User: An arginine in a loop of my target, an ACT domain-containing protein from Parapontixanthobacter aurantiacus, meets both chains of an antibody Fv. What surrounds it?

Target: MIAEMAPVLSRTHYVFAETKDDRLLTRAFDQAFAVIREDEATTLVLPIVGAGKLGIDTKELVEFARIILSVHSDLEGVGLTAAVSTELARCGIACNVIAASRHDHIFVPACAAEEAVERLEQLAKDWGRD

Starting Fv: VH: QVQLVQSGAEVKKPGASVKVSCKASGYNFTGFQMHWVRQAPGQGLEWMGYIKPFSGKAEYNQKFKDRVTMTRDTSTSTVYMELSSLRSEDTAVYYCARLDYSDGGFDYWGQGTLVTVSS VL: DVVMTQSPLSLPVTLGQPASISCRSSQSVVDSEGNTYLHWFQQRPGQSPRRLIYKVSNRDSGVPDRFSGSGSGTDFTLKISRVEAEDVGVYYCSQDVNYRATFGGGTKVEIK

In silico complex, binder last:
């Protein structure tokens, strides 16, 4: 699984925006990559251009890139997420994982995206070698 | 302030090589692809290729792939484009340009380096 | 590679009048996520190119609102609603959907 994860860098950049506004949630739904409801508020993972068109002030938000792990997601698996997160942490790169039914999606600061992809590609190549 | 500052103009004879530098400042150098685009006198823009500064990996326009090499030095935040076996039709202004990964296109350009190839 | 075809090649315009430039791509410039990587650049005489419009219709920072971009599929348009003297130069459409950029042949805008 780790050796075959085949990371792919999306060109879309994202923000994690928070809202309690139900009208904004309705308008954002079709554009959001993810909608995460918490007791305090709802988190919208949005393309940064889409967030701007919705009127969300993004200037104080961290801009994230998304790395897609092409290998099929295993929601019951034990290792891929840990290995990915451990490698990025070792390199000082923030890592936010959204595990979906088909793929894991790794969000990293946009300024670290190229390094993150290269590090994960090298991790895959090194995995299972002697 | 993002800046791309290129090396000065060059005059070369056919068959020689030229190496143009582009020094970047004001941003995370290894976080953005650097592209090279040339413009012959009175002509349009012609894409030559790009380099990923973190890894050093490059992709070239097929037209130039046997004659162009792109490299970088991360310690000086500088990319280089070397074009060999120069011909008179290689006379052009050579630009480095930073790819805006998410929005697309080139958001910052160097000032250009004139390379003149003449006998 | 994607071939970009621009028209017209030369566009003399009366000051204060509109200008329109067409660009056609030989194939789709839309990525798998629905983003259309079609951009417009301005090159004033003696200067480096400058990005005006990115992703079809988004004006870059500092670009006056008299510039607008539109289009879909493989057909795209740049419009200048009222041409000013400072708009003289060559305009290029461009795509970089797979990072391998290609440019249109350019349109020279000049005041007649």
């Amino acid at each position: 699984m780790i050796a075959e994860m085949a990371p792919v860098l999306s060109r879309t950049h994202y923000v994690f925006a928070e809202t309690k506004d139900d009208r904004l949630l309705t308008r954002a739904f079709d554009q959001a990559f993810a909608v995460i409801r918490e007791d305090e508020a709802t988190t919208l993972v949005l393309p940064i251009v889409g967030a701007g068109k919705l009127g969300i002030d993004t200037k104080e938000l961290v801009e994230f890139a998304r790395i897609i792990l092409s290998v099929h997601s295993d929601l019951e698996g034990v290792g891929l997420t840990a290995a990915v997160s451990t490698e990025l942490a070792r390199c000082g790169i923030a890592c936010n994982v959204i595990a979906a039914s088909r793929h894991d999606h790794i969000f990293v600061p946009a300024c670290a995206a190229e390094e993150a992809v290269e590090r994960l590609e090298q991790l895959a190549k090194d995995w299972g070698r002697d | 302030q993002v800046q791309l500052v290129q090396s000065g103009a060059e005059v070369k004879k056919p068959g020689a090589s030229v190496k143009v530098s582009c020094k970047a400042s004001g941003y995370n150098f290894t976080g953005f692809q650097m592209h090279w685009v040339r413009q012959a006198p009175g002509q349009g823009l012609e894409w030559m290729g790009y380099i990923k500064p973190f890894s050093g990996k490059a992709e070239y326009n097929q037209k130039f792939k046997d004659r162009v090499t792109m490299t970088r030095d991360t310690s000086t935040s500088t990319v280089y484009m070397e074009l060999s076996s120069l011909r008179s039709e290689d006379t052009a202004v050579y630009y480095c340009a930073r790819l805006d990964y998410s929005d697309g296109g080139f958001d910052y350009w160097g000032q250009g380096t004139l390379v003149t190839v003449s006998s | 590679d994607v071939v970009m075809t621009q028209s017209p090649l030369s566009l003399p315009v009366t000051l204060g009048q509109p200008a329109s430039i067409s660009c056609r791509s030989s194939q789709s410039v839309v990525d798998s996520e629905g983003n259309t990587y079609l951009h417009w650049f301005q090159q004033r005489p003696g200067q480096s190119p400058r990005r005006l419009i990115y992703k079809v219709s988004n004006r870059d920072s500092g670009v006056p609102d008299r510039f607008s971009g539109s289009g879909s599929g493989t057909d795209f348009t740049l419009k200048i609603s009222r041409v000013e003297a400072e708009d003289v130069g060559v305009y290029y459409c461009s795509q970089d959907v797979n990072y391998r950029a290609t440019f249109g042949g350019g349109t020279k805008v000049e005041i007649k």

Model: That arginine is R11. Target residues have no prefix, while H: and L: mark the binder's heavy and light chains, each numbered sequentially. R11 lies against H:Y101, L:Y37 and L:Y99 and forms a salt bridge with L:D96. Elsewhere, CDR-H2 meets a target helix carrying E114, E115, E118 and R119. All structures and outcomes here are computational estimates, and none has been measured.

User: What does H:F54H do?

Model: H:F54, in CDR-H2, rests against E115, E118 and R119. The candidate underperforms the starting design in silico. It yields no reliable pose, but a smaller, more polar ring may be a poorer cover for the hydrocarbon stems of those charged side chains.

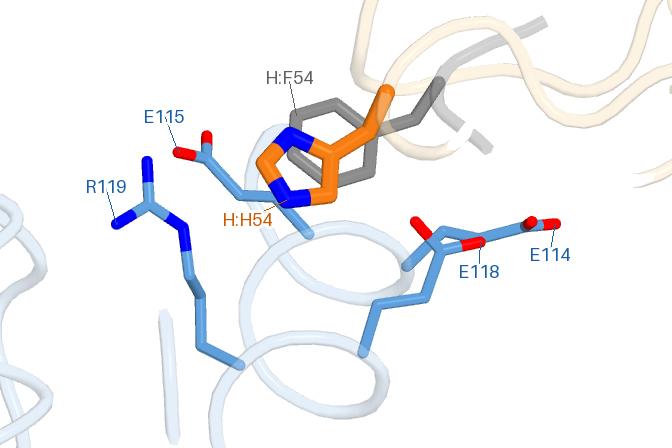
H:F54H beside E114, E115, E118 and R119, with the old side chain gray, the new one orange and target residues blue. These views use one predicted model apiece and draw its polar contacts as dashes; a bond that most other predictions lack is treated as absent in the text.

User: And L:Y37F?

Model: L:Y37, in CDR-L1, leans on R11. Predicted affinity increases, making this the running best. Phenylalanine keeps that contact without the hydroxyl, while H:K52 reaches E118 and H:Y101 gains packing and a hydrogen bond with H13. The benefit may come from this resettling of the heavy chain.

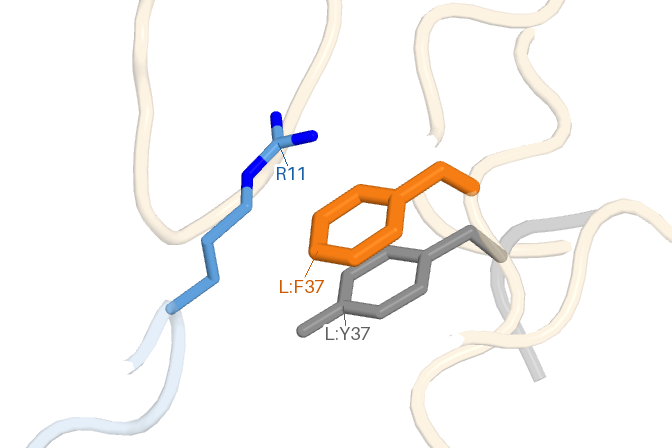
L:Y37F beside the target's R11.

User: What about H:F54H with L:Y37F in place?

Model: H:F54 still covers E115, E118 and R119. Predicted affinity decreases sharply, and the edit is dropped. Again no dependable pose emerges, consistent with the helix preferring a nonpolar ring.

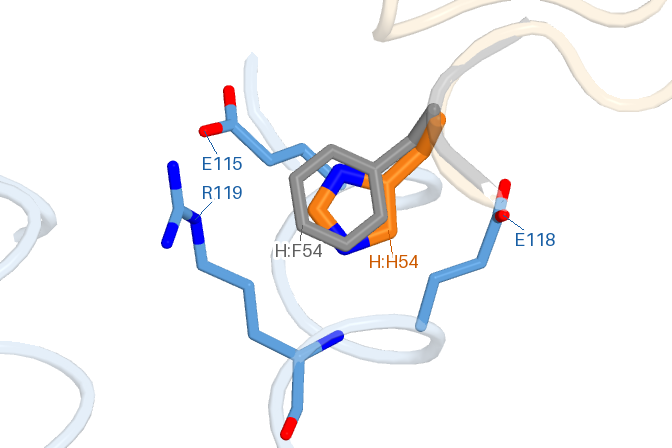
H:F54H overlaid on the earlier design's pose, with E115, E118 and R119.

User: How does H:S102Q + L:V97Q fare?

Model: H:S102, in CDR-H3, touches H13, and L:V97, in CDR-L3, hydrogen-bonds to R11 through its backbone. The pair underperforms in silico and is set aside. H:Q102 adds a hydrogen bond to H13 and L:Q97 keeps the backbone bond, but H:Y101 stops packing against R11. The longer side chains may disturb the arginine's surroundings, though neither edit can be blamed alone.

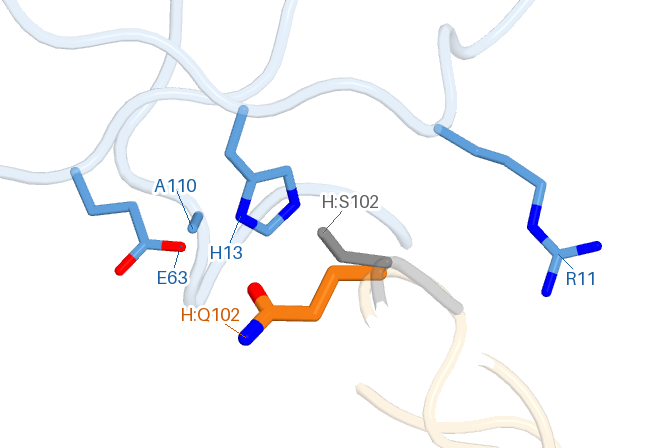
H:S102Q with the target's R11, H13, E63 and A110.

User: What happens with L:Y99R?

Model: L:Y99, in CDR-L3, flanks R11. Predicted affinity is about unchanged, so the tyrosine stays. The new arginine only grazes R11. H:Y101 and H:S102 gain hydrogen bonds to the backbones of L9 and R11, respectively, while H:Y101 loses H13 and A113, so gains and losses may cancel.

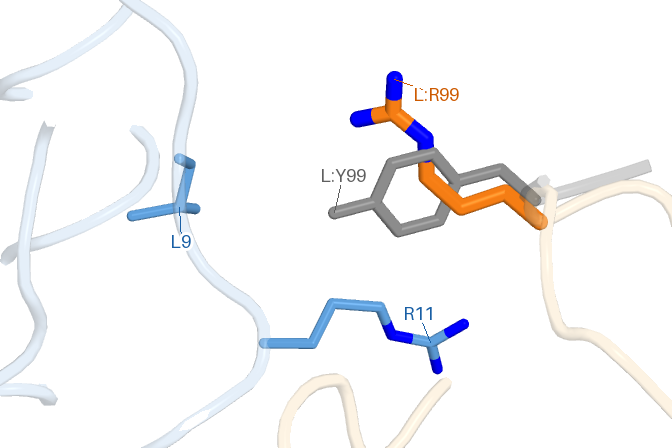
L:Y99R near the target's L9 and R11.

User: And H:F54N + L:D96A?

Model: H:F54 lies across E115, E118 and R119, while L:D96, in CDR-L3, holds R11 by a salt bridge and a backbone hydrogen bond. This candidate underperforms by a wide margin in silico and is discarded. It cannot be placed with confidence. Removing both the ring and the negative charge plausibly undermines separate parts of the interface, in unknown shares.

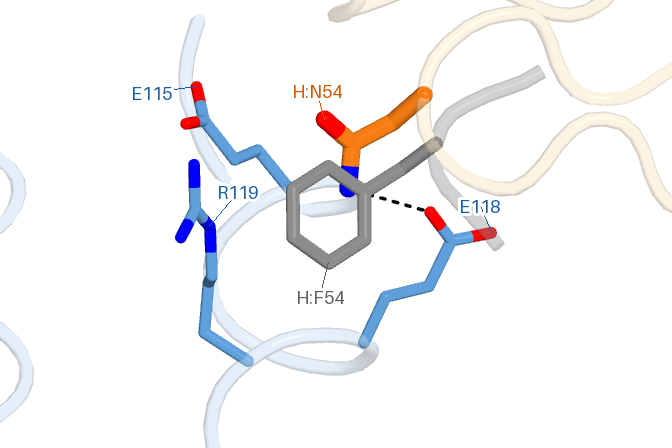
H:F54N facing E115, E118 and R119.

User: What does H:L99F change?

Model: H:L99, in CDR-H3, only brushes R11. The candidate outperforms the running best in silico and replaces it. Phenylalanine also hardly reaches R11, but H:Y101 now meets E114, and H:K57 is no longer near the similarly charged K125. Any benefit from the larger side chain therefore seems indirect.

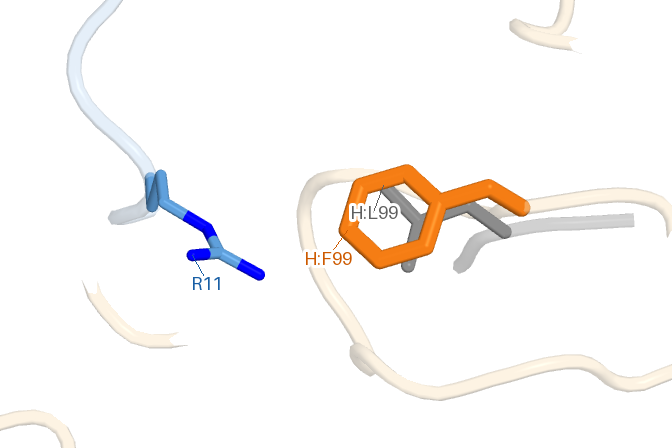
H:L99F near the target's R11.

User: How about H:N28R + H:Y101I?

Model: H:N28, in CDR-H1, bonds to the C111 backbone in the starting design but has no stable contact in the running best. H:Y101, in CDR-H3, touches L9, R11, H13, A113 and E114, hydrogen-bonding to H13 and, through its backbone, to R11. Predicted affinity increases, and both edits join the running best.

H:R28 bonds to the C91 backbone, lies along I93 and A112, and forms a salt bridge with E115. Nearby, H:T30 gains packing and hydrogen bonds with E115. H:I101 retains only the contacts with L9 and R11. Arginine's long stem and charged tip appear to suit this partly nonpolar, partly acidic patch, although this candidate cannot separate the edits.

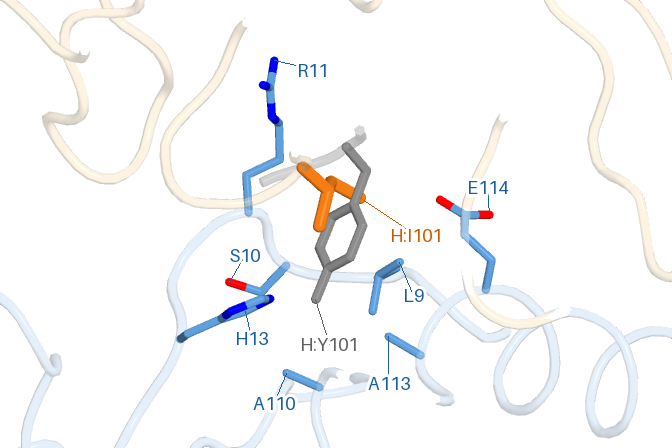
H:Y101I among L9, S10, R11, H13, A110, A113 and E114.

User: What comes of H:G31S + H:S55Y?

Model: H:G31, in CDR-H1, bonds backbone to backbone with E114, and H:S55, in CDR-H2, hydrogen-bonds to E118. There is a large decrease in predicted affinity, so neither edit is kept. With no trustworthy pose, the cause is uncertain, but either added bulk could crowd the helix.

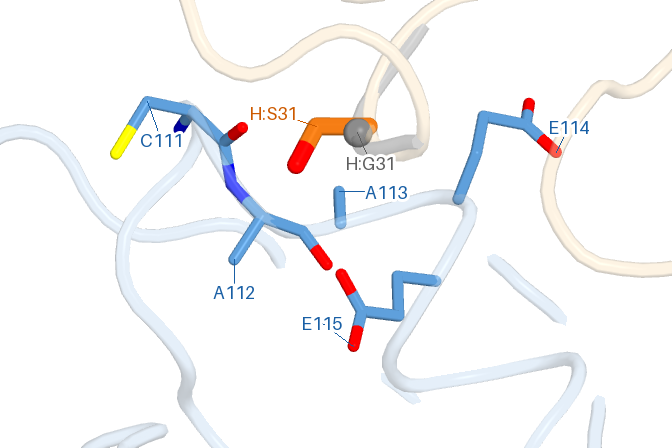
H:G31S overlaid on the earlier design's pose, with target residues C111 through E115.

User: What if L:F37Y restores the tyrosine?

Model: L:F37 sits against R11. The candidate comes out about level in silico, and phenylalanine remains. Tyrosine makes the same contact, suggesting that either ring serves here and that phenylalanine's earlier advantage depends on the surrounding sequence.

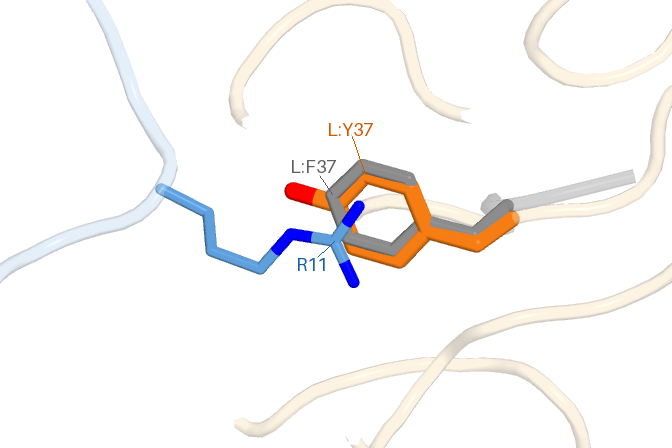
L:F37Y beside the target's R11.

User: And L:D96L?

Model: L:D96 offers R11 its charge and a backbone hydrogen bond. Predicted affinity decreases, so aspartate stays. Leucine preserves the backbone bond but loses the salt bridge, and H:F99, which packs against R11 in the running best, loses that contact. A new bond from L:E33 to the R11 backbone apparently cannot make up for the missing charge partner.

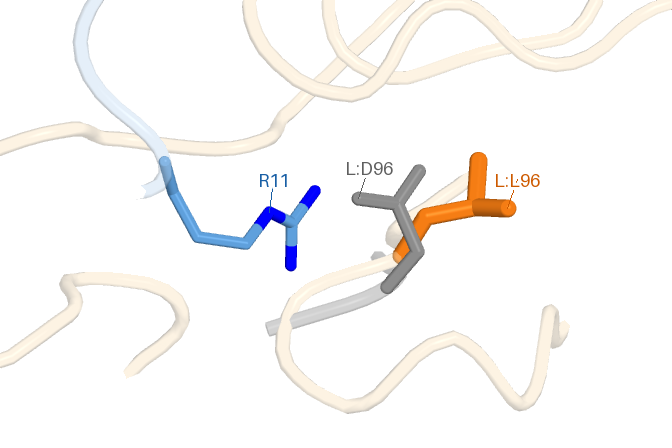
L:D96L next to the target's R11.

User: What does H:R28N do by itself?

Model: H:R28 engages C91, I93, A112 and E115. The reversion heavily underperforms in silico, and arginine is retained. Asparagine reaches only the C111 backbone. H:T30 also loses its packing and backbone bond with E115, and H:G31 its bond with E114. This isolates the arginine's contribution and suggests that it helps seat CDR-H1 against the helix.

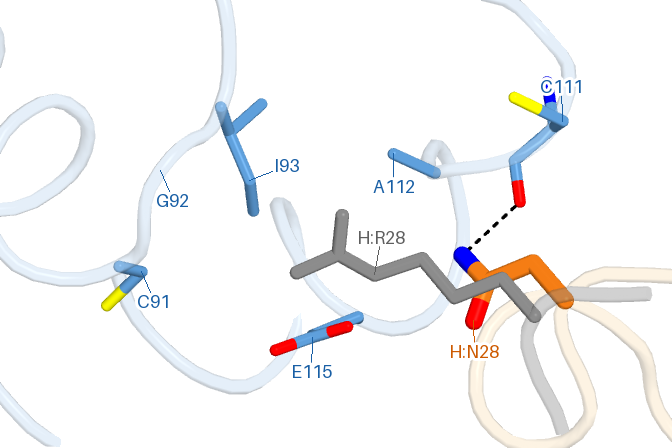
H:R28N with C91, G92, I93, C111, A112 and E115.

User: How does H:T30V + H:I101V compare?

Model: H:T30 packs against E115 and bonds to it through both backbone and side chain. H:I101 touches L9 and R11, with a backbone bond to R11. Predicted affinity decreases, leaving the running best as it is. Both valines preserve these contacts except for threonine's side-chain bond. The missing hydroxyl is a plausible cause, but the shorter H:V101 may also contribute.

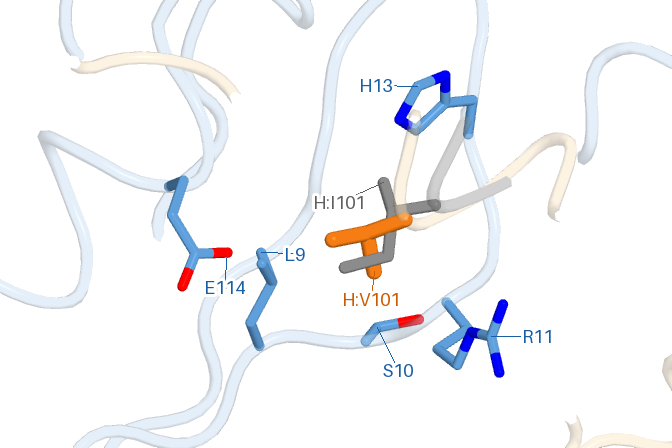
H:I101V among L9, S10, R11, H13 and E114.

User: What about H:S102A?

Model: H:S102 now hydrogen-bonds to the backbones of R11 and H13 and rests on H13. Predicted affinity holds roughly steady, and the edit is not adopted. Alanine keeps only the packing, so those bonds seem to add little, perhaps because water makes comparable ones in the unbound proteins.

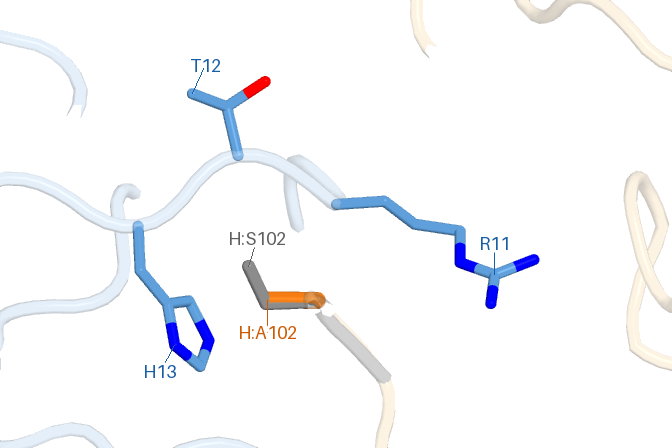
H:S102A alongside R11, T12 and H13.

User: And H:K52Y + L:E33L?

Model: H:K52, in CDR-H2, lies against E118. L:E33, in CDR-L1, hydrogen-bonds to S10 and T12 and forms a salt bridge with R66. In silico the pair underperforms severely and is rejected. No reliable pose is available. Leucine cannot supply glutamate's polar bonds, and tyrosine removes a positive charge near an acidic helix, so either or both could be responsible.

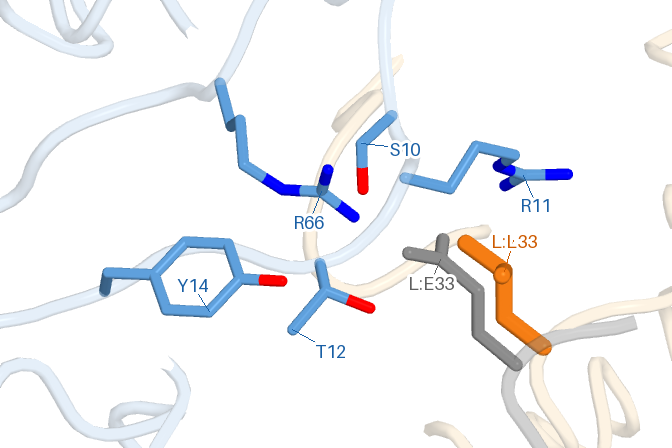
L:E33L overlaid on the earlier design's pose, with S10, R11, T12, Y14 and R66.

User: What follows from H:F99T?

Model: H:F99 rests against R11. The candidate roughly ties in silico, so phenylalanine stays. Threonine has no lasting target contact, H:I101 stops packing against R11, and H:Q33 loses E114. In exchange, H:K52 meets E114, H:D100 bonds to H13 and H:I101 touches A113, a rearrangement that may offset the losses.

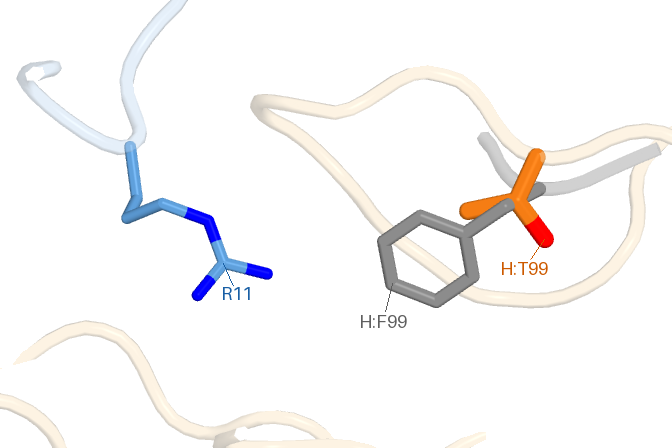
H:F99T near the target's R11.

User: What does L:N35S do?

Model: L:N35, in CDR-L1, hydrogen-bonds to T12. Predicted affinity is essentially the same, and asparagine is kept. The shorter serine makes no consistent contact, but L:E33 gains packing with S10 and a bond to the R11 backbone, possibly compensating.

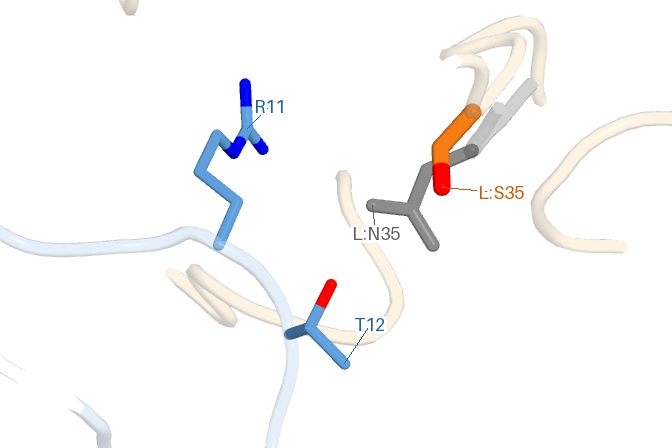
L:N35S beside the target's R11 and T12.

User: Which design is best overall?

Model: It is the one carrying H:N28R + H:L99F + H:Y101I + L:Y37F. It far outperforms the starting design in silico, and its interface is predicted with confidence.

Final Fv: VH: QVQLVQSGAEVKKPGASVKVSCKASGYRFTGFQMHWVRQAPGQGLEWMGYIKPFSGKAEYNQKFKDRVTMTRDTSTSTVYMELSSLRSEDTAVYYCARFDISDGGFDYWGQGTLVTVSS VL: DVVMTQSPLSLPVTLGQPASISCRSSQSVVDSEGNTFLHWFQQRPGQSPRRLIYKVSNRDSGVPDRFSGSGSGTDFTLKISRVEAEDVGVYYCSQDVNYRATFGGGTKVEIK

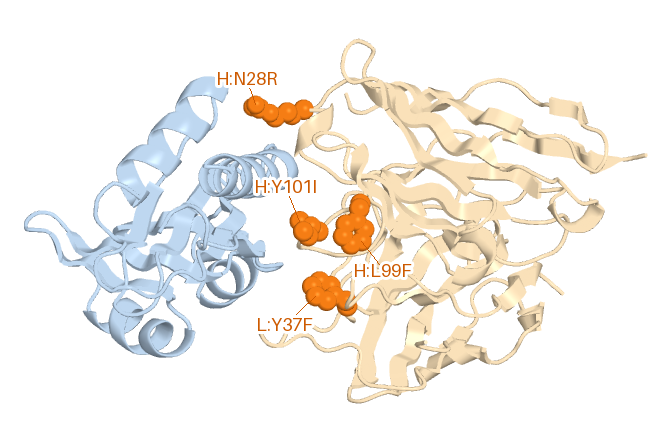
The final complex, with the target pale blue, the binder pale orange and side chains that differ from the start as orange spheres.

User: What does this target want from a binder?

Model: The predictions favor holding both the R11 loop and the acidic helix. Around R11, that means a negative charge at L:D96 and an aromatic ring at L:F37, where tyrosine does about as well in the final background. H:I101 supplies nonpolar packing against L9 and R11, and L:E33 an acidic partner for S10, T12 and R66, though neither position is edited alone.

At the helix, they favor the long, positive H:R28, spanning C91 and E115, and the nonpolar ring of H:F54. Paired edits give more tentative support to a hydroxyl at H:T30, small residues at H:G31 and H:S55, and lysine at H:K52. There is more latitude at H:F99, H:S102, L:N35 and L:Y99, each of which accepts a substitution with little computed effect, although leucine fares less well than H:F99.

To preserve predicted affinity, avoid shortening H:R28 to asparagine, making H:F54 polar or removing the charge of L:D96. Be wary, too, of making L:E33 nonpolar or adding bulk where the heavy chain runs close to the helix.